# Designing a minibinder for a Paenibacillus VOC domain-containing protein

The target is a VOC domain-containing protein from Paenibacillus.

Target sequence: MYTTNKKVGIHHVCLKTNDIKRSVQFYMDGLGARFVVEWGKDGAEDHAVLVDLADGDFLEIFETKQVFGEGKWQHLAVRTPDVDESVRRAVAAGARQLGEPNDCDIPARSGEIVSLRFCYVEAPGGELVEFIQDR

Starting binder sequence: SLERLREIIRGGMDSDGYDEMFDIIQALDPEEAEEVVEALLRDIAGSDSNSASILARFLYRELFDIRMEKAAERRRAQ

Structure prediction before any mutation:
């Protein structure tokens, strides 16, 4: 079930993997992560599982056919009560904004809707960062 | 390539559409892939549709990956 009381901090770290079952098993069985939601179809590039490491610190695990090693850390997402303000502050501090903040309703396999406002930025060091506000 | 991607988007994005889109983009060299993804992002900019928002989220992740691959290729060529 997708739920959290957090307003700030880490929303998730994004992992891309060629073997989503094995990765989910490792984080759940090995690190004690708890299943939250899943969307997309098995084997498809939009297929993702969200797991909770602790207290709403999620891993967003995407299945991909992209050729690389076993897995790839893709981006960090930060929780914010105000995506628009967070983006303005990030840009003033040297980030490059990618598109405009936008609302997104993700239909999970359970029938739940994950309702977010999001925006990506590239940090000055080149890494990808996402701001997420729960709606 | 770009016209087929636009057809996929017009047909409504589902998991099969994302998978075909990925396959098309992955087959392009990184320079062309970047141009194509940027064009798709321009196509959906300003759209109010939820489908466009989910697609934008996907395309920004792919654009970042493409740019990282380009940087890696430049390092190998040195």
């Amino acid at each position: 079930m997708y739920t959290t009381n957090k307003k700030v901090g880490i929303h998730h770290v994004c992992l891309k993997t060629n073997d989503i079952k094995r990765s989910v098993q490792f984080y759940m069985d090995g690190l004690g992560a708890r299943f939250v939601v899943e969307w997309g179809k098995d084997g498809a590039e939009d297929h993702a599982v969200l797991v909770d490491l602790a207290d709403g610190d999620f891993l967003e695990i995407f299945e991909t056919k992209q050729v690389f090693g076993e897995g790839k850390w893709q981006h960090l997402a930060v929780r914010t009560p105000d995506v628009d303000e967070s983006v303005r502050r990030a840009v003033a501090a040297g980030a490059r904004q990618l598109g405009e903040p936008n609302d997104c309703d993700i239909p999970a396999r359970s029938g739940e809707i994950v309702s977010l406002r999001f925006c990506y930025v590239e940090a000055p060091g080149g890494e990808l960062v996402e701001f997420i506000q729960d709606r | 390539s770009l016209e087929r991607l636009r057809e996929i988007i017009r047909g409504g994005m589902d998991s099969d559409g994302y998978d075909e889109m990925f396959d098309i983009i992955q087959a392009l060299d990184p320079e062309e892939a970047e141009e194509v993804v940027e064009a798709l992002l321009r196509d959906i900019a300003g759209s109010d549709s939820n489908s466009a928002s989910i697609l934008a989220r996907f395309l920004y992740r792919e654009l970042f990956d493409i740019r990282m691959e380009k940087a890696a290729e430049r390092r190998r060529a040195q």

Every structure and outcome here comes from computational prediction, not from a measurement of binding.

## R to Y at position 61

Q: Binder R61 lies against target F62, Q74, H75 and Y120, and its backbone hydrogen-bonds to Q74. What happens with tyrosine here?

A: The substitution is predicted to destabilize the complex greatly and is dropped. Y61 keeps target F62 and Q74 and meets K16, but loses H75 and Y120. A rigid ring probably cannot follow the path of arginine's flexible chain.

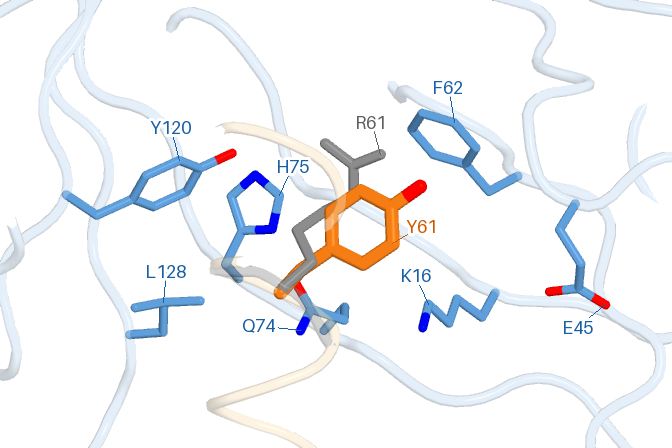
R to Y at position 61 (old side chain gray, new orange), with target residues including F62, Q74, H75 and Y120 in blue. Each close-up shows one of several predicted models, with close polar atoms joined by dashes; the text counts only contacts that most of the models share.

## D to Y at position 14, S to A at 15, F to A at 58, R to N at 61

Q: Binder D14 and F58 only graze target D46 and E45, respectively. Binder S15 hydrogen-bonds to target K41 and D46, while R61 sits by target H75. How does changing all four fare?

A: Strong destabilization is predicted, and the starting design stays. The candidate cannot be placed reliably on the target. Lost S15 hydrogen bonds and a shorter residue 61 are plausible causes, but their effects cannot be separated here.

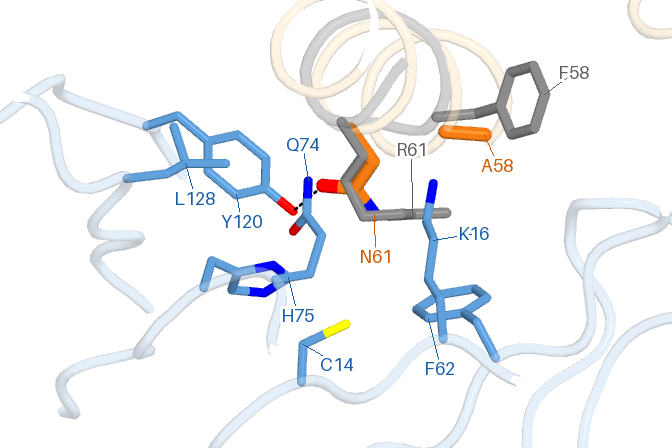
R to N at position 61 and F to A at 58, with target F62, Q74, H75 and Y120.

## D to Y at position 14, I to V at 54, R to Y at 57, Y to F at 60

Q: Binder R57 forms salt bridges with target E60 and E130. Binder D14 brushes target D46, I54 touches target C104, and Y60 hydrogen-bonds to the target's G99 backbone. What do these replacements do?

A: They are predicted to destabilize the complex severely and are discarded. No dependable binding arrangement emerges. Removing R57's charge and Y60's hydroxyl could both contribute.

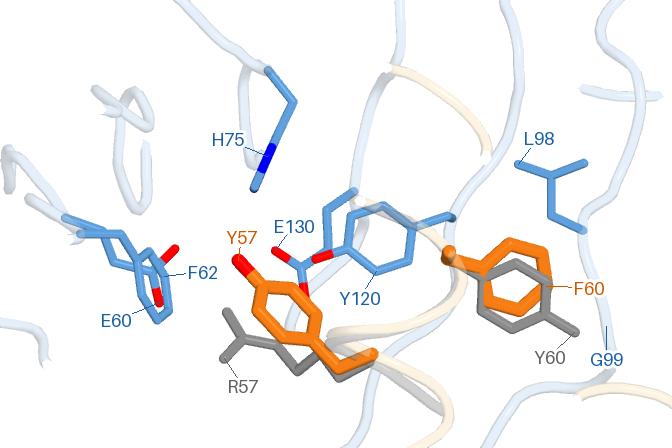
R to Y at position 57 and Y to F at 60, overlaid on the earlier pose near target E60, G99, Y120 and E130.

## S to D at position 51

Q: Binder S51 makes no lasting contact with the target. Does a negative charge here matter?

A: Predicted stability is essentially unchanged, so serine stays. D51 also leaves the target alone, which probably explains the indifference.

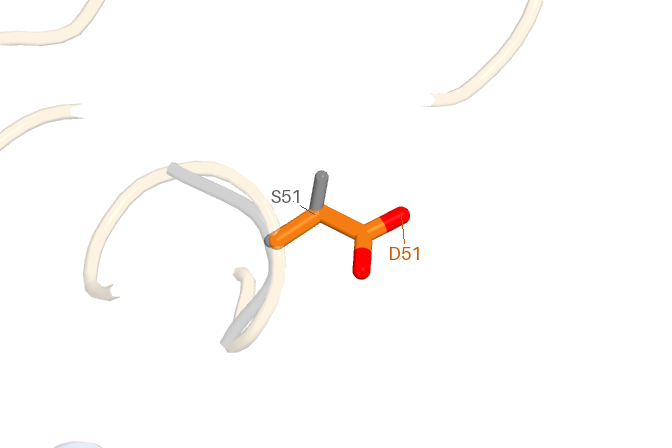
S to D at position 51, with no target residue near enough to show.

## D to N at position 19, F to N at 22, A to K at 52, F to H at 58

Q: Binder D19 pairs with target K65 but sits near the like-charged E45. Binder F22 rests on target E45, K65 and Q66, F58 grazes target E45, and A52 has no regular partner. What follows from replacing them?

A: This candidate is predicted to stabilize the complex and becomes the best design so far. N19 hydrogen-bonds to the backbone of target G43 and E45, and N22 to target E45. K52 and H58 add little contact, and binder Y60 loses its hydrogen bond to target G99. Trading repulsion for hydrogen bonds along this acidic loop may explain the gain, though no single substitution can be credited.

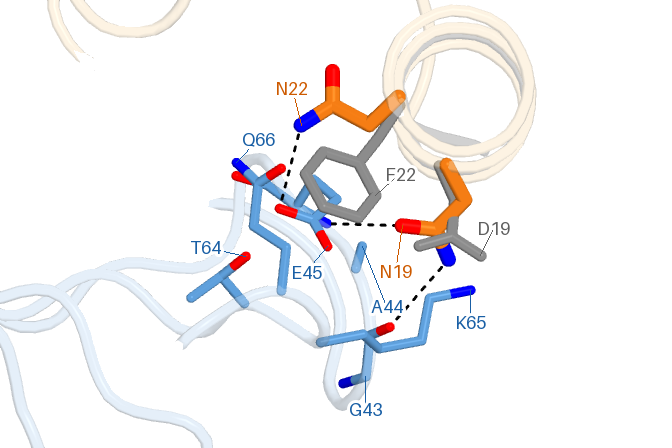
D to N at position 19 and F to N at 22, beside target G43, A44, E45 and K65.

## R to M at position 61

Q: Binder R61 now hydrogen-bonds to target Y120 as well as touching F62, Q74 and H75. How does uncharged methionine compare?

A: The modelled complex is about equally stable, and arginine is retained. M61 loses target Y120 but still reaches F62, Q74 and H75. This suggests that a long, flexible chain matters more here than charge.

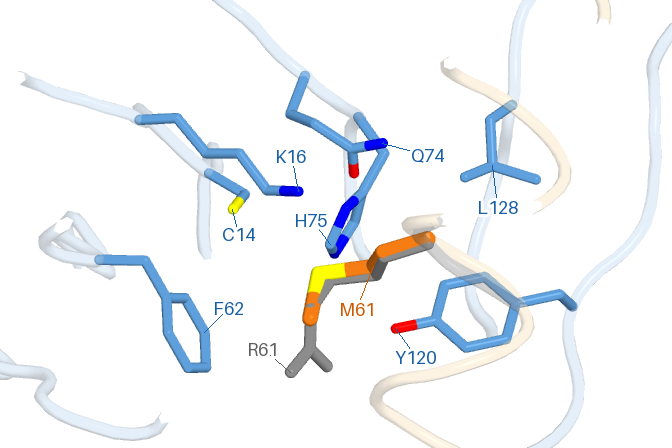
R to M at position 61, among target F62, Q74, H75 and Y120.

## N to F at position 22

Q: Binder N22 touches and hydrogen-bonds to target E45. What does restoring phenylalanine do?

A: It makes little difference to predicted stability, so N22 remains. F22 leans on target E45 without the hydrogen bond, and binder H58 gains contact with target F62. The earlier gain therefore probably owes more to the changes at 19, 52 or 58.

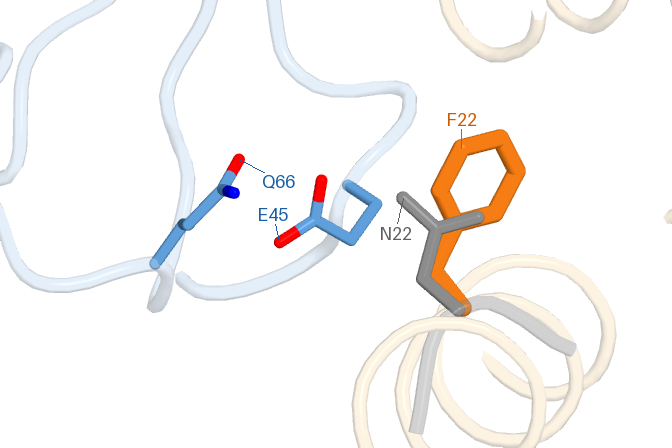
N to F at position 22, next to target E45 and Q66.

## R to V at position 57

Q: Binder R57 bridges target E60 and E130 while lying against F118 and Y120. What if it becomes valine?

A: A large destabilization is predicted, and R57 stays. This substitution alone leaves the binder without a reliable placement. Valine is short and neutral, so it presumably cannot reach across the aromatic rings or balance the acids.

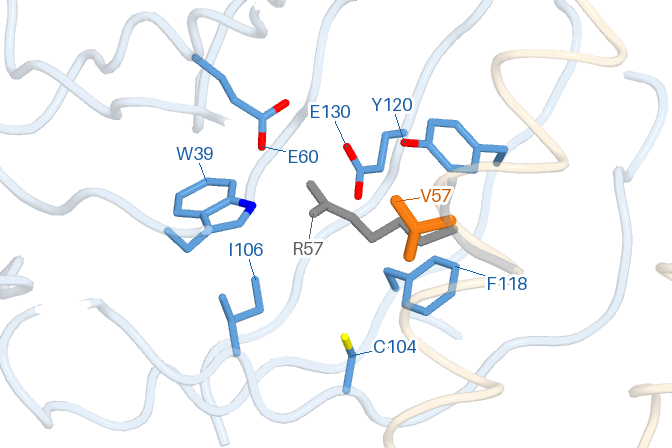
R to V at position 57, with target E60, F118, Y120 and E130.

## I to M at position 54, R to Q at 57, F to Y at 64, D to N at 65

Q: Binder I54 touches target I106, and F64 touches target E127 and L128. Binder R57 makes salt bridges to target E60 and E130, as D65 does to target K16 and K72. How does this combination fare?

A: It is predicted to destabilize the complex sharply and is set aside. M54 spreads over target C104, I106 and P107, and Y64 keeps the old ring's neighbors. Q57 and N65 still touch the target, but their salt bridges vanish, which is the likeliest cost.

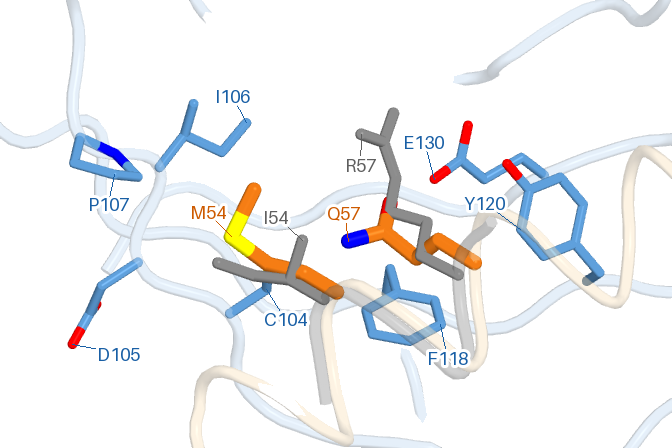
R to Q at position 57 and I to M at 54, near target I106, F118, Y120 and E130.

## A to E at position 72

Q: Binder A72, late in the fourth helix, has no consistent target contact. What does glutamate do there?

A: The substitution is predicted to stabilize the complex and is carried forward. E72 finds no steady partner either, so contacts do not explain the gain. Longer-range electrostatics or an effect on the helix is possible.

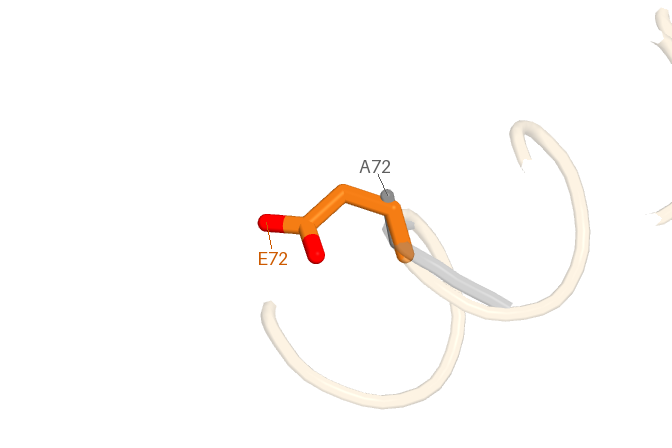
A to E at position 72, with no target residue within drawing range.

## Y to L at position 18, Y to W at 60, R to L at 61, D to T at 65

Q: Binder Y18 touches target D46, Y60 covers target L98, G99 and Y120, and R61 reaches target H75 and Y120. Binder D65 pairs with target K16 and K72. What happens when all four change?

A: The prediction is a heavily destabilized complex, so none is kept. L18 holds on to target D46, but W60 loses target G99, L61 loses target H75 and Y120, and T65 forms no salt bridges. The losses at 61 and 65 may well add up.

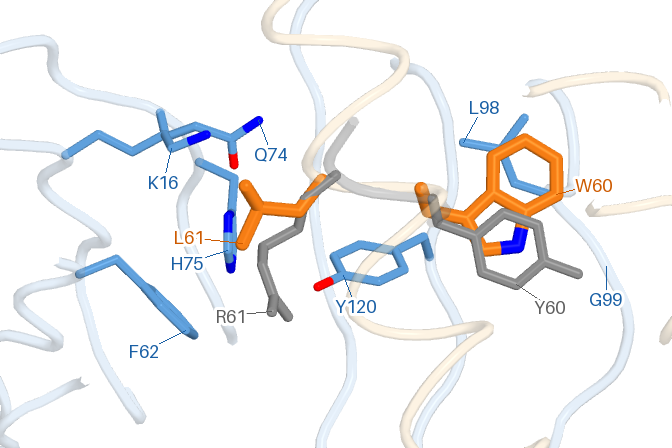
R to L at position 61 and Y to W at 60, with target F62, H75, L98 and Y120.

## R to N at position 61

Q: Binder R61 spans target F62, Q74, H75 and Y120. What does asparagine do on its own?

A: It is predicted to destabilize the complex and is not adopted. N61 preserves the hydrogen bonds to target Q74 and Y120 but loses F62 and H75. Tyrosine also misses H75, whereas the tolerated methionine reaches it, so filling that space seems important.

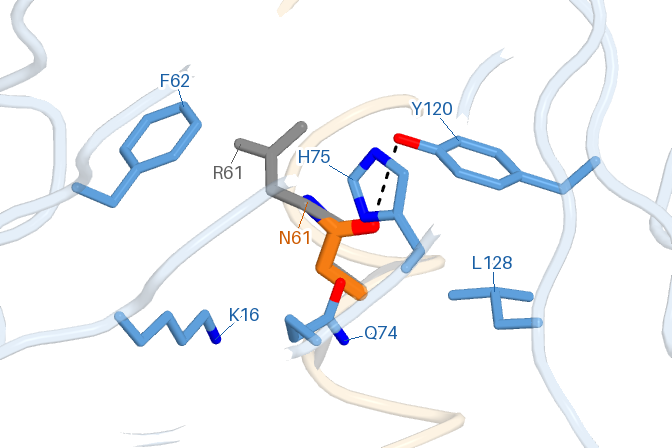
R to N at position 61, beside target F62, Q74, H75 and Y120.

## S to F at position 15, N to R at 22, Q to A at 26, R to A at 57

Q: Binder S15 hydrogen-bonds to target K41 and D46, and N22 to target E45. Binder Q26 touches target Q66, and R57 pairs with target E60 and E130. How do these substitutions play out?

A: Together they are predicted to destabilize the complex greatly, leaving the best design so far in place. No trustworthy bound structure results. Given the valine result, losing R57 could be enough, although the other changes may contribute.

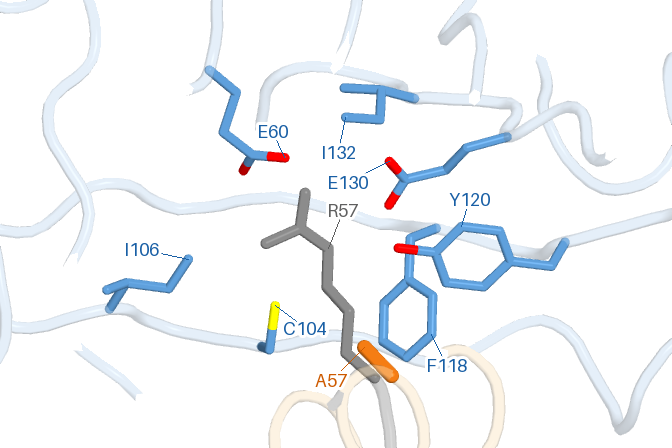
R to A at position 57, overlaid on the earlier pose with target E60, F118, Y120 and E130.

## M to H at position 68

Q: Binder M68 just brushes target G126. What does histidine change?

A: Predicted stability holds level, and the substitution is not kept. H68 has no persistent target contact, suggesting that methionine's light touch contributes little.

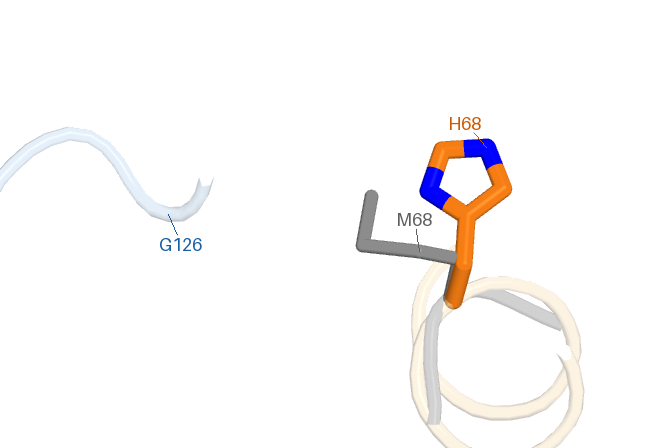
M to H at position 68, near target G126.

## M to E at position 68

Q: What if the same binder M68, at the edge of target G126, becomes glutamate?

A: Glutamate is predicted to stabilize the complex and joins the best design so far. E68 makes only glancing contact with target K72. Attraction to that lysine could explain why it helps where histidine does not, but no salt bridge is modelled.

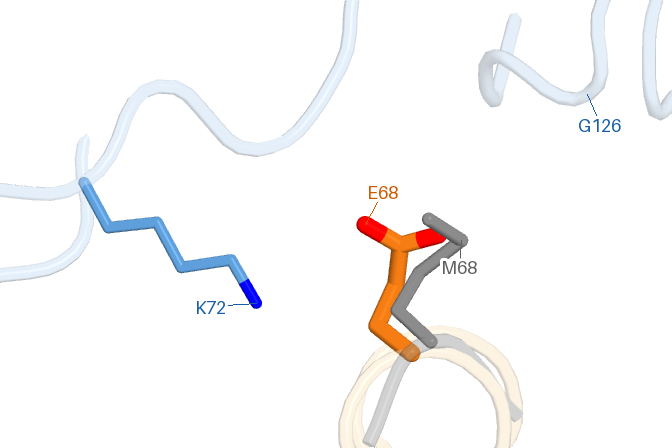
M to E at position 68, with target K72 and G126.

## L to A at position 5

Q: Binder L5, in the first helix, does not regularly meet the target. Does shrinking it matter?

A: The complex is predicted to be neither stabilized nor destabilized appreciably, so leucine stays. A5 also lies off the interface. Elsewhere, binder S47 gains a backbone hydrogen bond to target N102, while binder D23 loses its salt bridge to target K65.

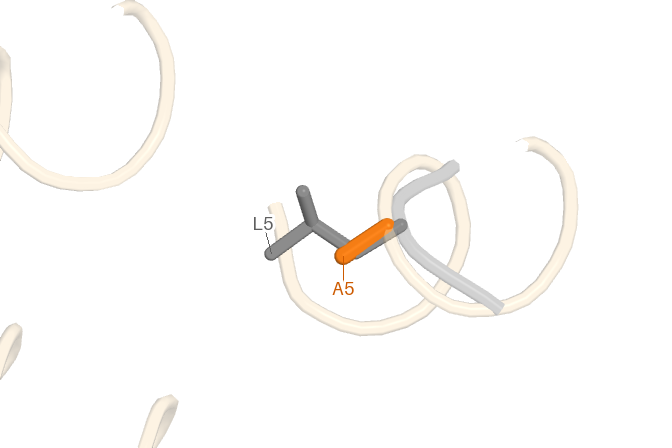
L to A at position 5, with no target residue close enough to appear.

## S to P at position 53, R to W at 57, E to V at 62, F to R at 64

Q: Binder S53 hydrogen-bonds to the target's D103 backbone, and F64 rests on target E127 and L128. Binder R57 pairs with target E60 and E130, and binder E62 with target K16. What is their replacements' combined effect?

A: Severe destabilization is predicted, and the candidate is dropped. Its position on the target is uncertain. The substitutions remove salt-bridging charges and put proline inside a helix, either of which could be costly.

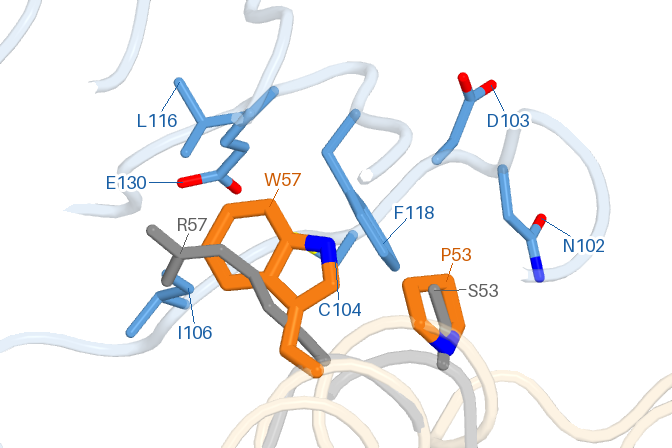
R to W at position 57 and S to P at 53, overlaid on the earlier pose near target D103, C104, F118 and E130.

## N to W at position 50

Q: Binder N50 sits against target D105 and hydrogen-bonds to its backbone. How does tryptophan compare?

A: This substitution is predicted to destabilize the complex, so N50 is retained. W50 leaves target D105 for P107. The new ring contact probably fails to repay the lost hydrogen bond.

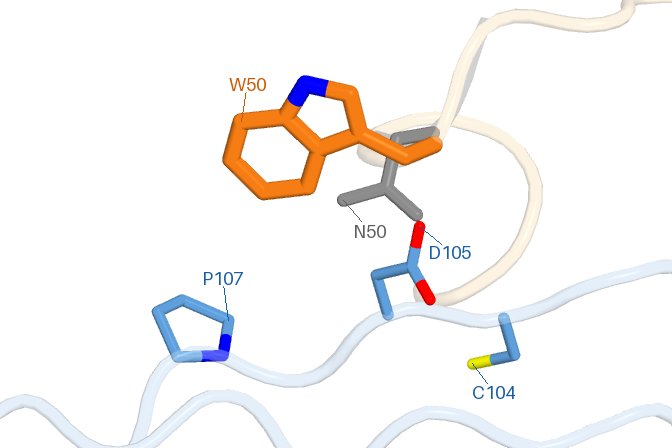
N to W at position 50, with target C104, D105 and P107.

## The resulting design and what the target wants

The best design overall carries D to N at position 19, F to N at 22, A to K at 52, F to H at 58, M to E at 68 and A to E at 72. Together these are predicted to stabilize the complex greatly relative to the start, with a confidently modelled interface.

Final sequence: SLERLREIIRGGMDSDGYNEMNDIIQALDPEEAEEVVEALLRDIAGSDSNSKSILARHLYRELFDIREEKAEERRRAQ

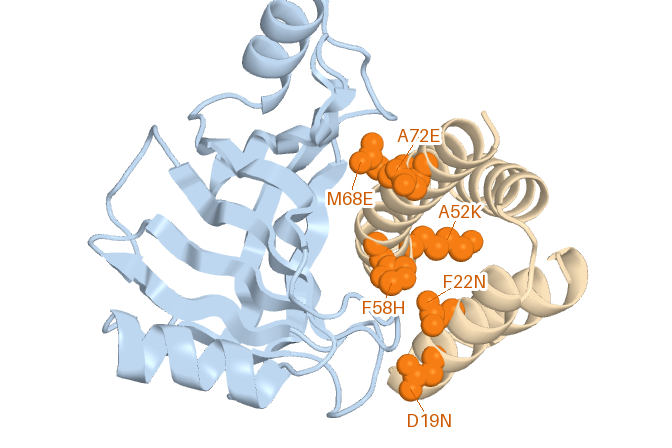
The whole final complex, with the target pale blue, the binder pale orange and the substituted side chains as orange spheres.

Above all, the predictions favor arginine at binder position 57, lying across target F118 and Y120 and pairing with E60 and E130. Every candidate that replaces it fares far worse. At position 61, they favor a long, flexible chain, arginine or methionine, that reaches both target F62 and H75. Position 50 prefers asparagine, bonded to the target's D105 backbone, over tryptophan.

Evidence from combined substitutions, which is less certain, favors an acid at binder position 65 for target K16 and K72, and neutral hydrogen-bonding residues at 15 and 19 for the target loop from K41 to D46. Binder Y60 and F64 supply aromatic contacts, though neither is tested alone. Glutamates at 68 and 72 improve predicted stability despite little direct contact, while position 22 accepts either asparagine or phenylalanine.

The predictions argue against removing the fourth helix's salt bridges, putting a short or rigid side chain at 61, or trading the hydrogen bond at 50 for bulk.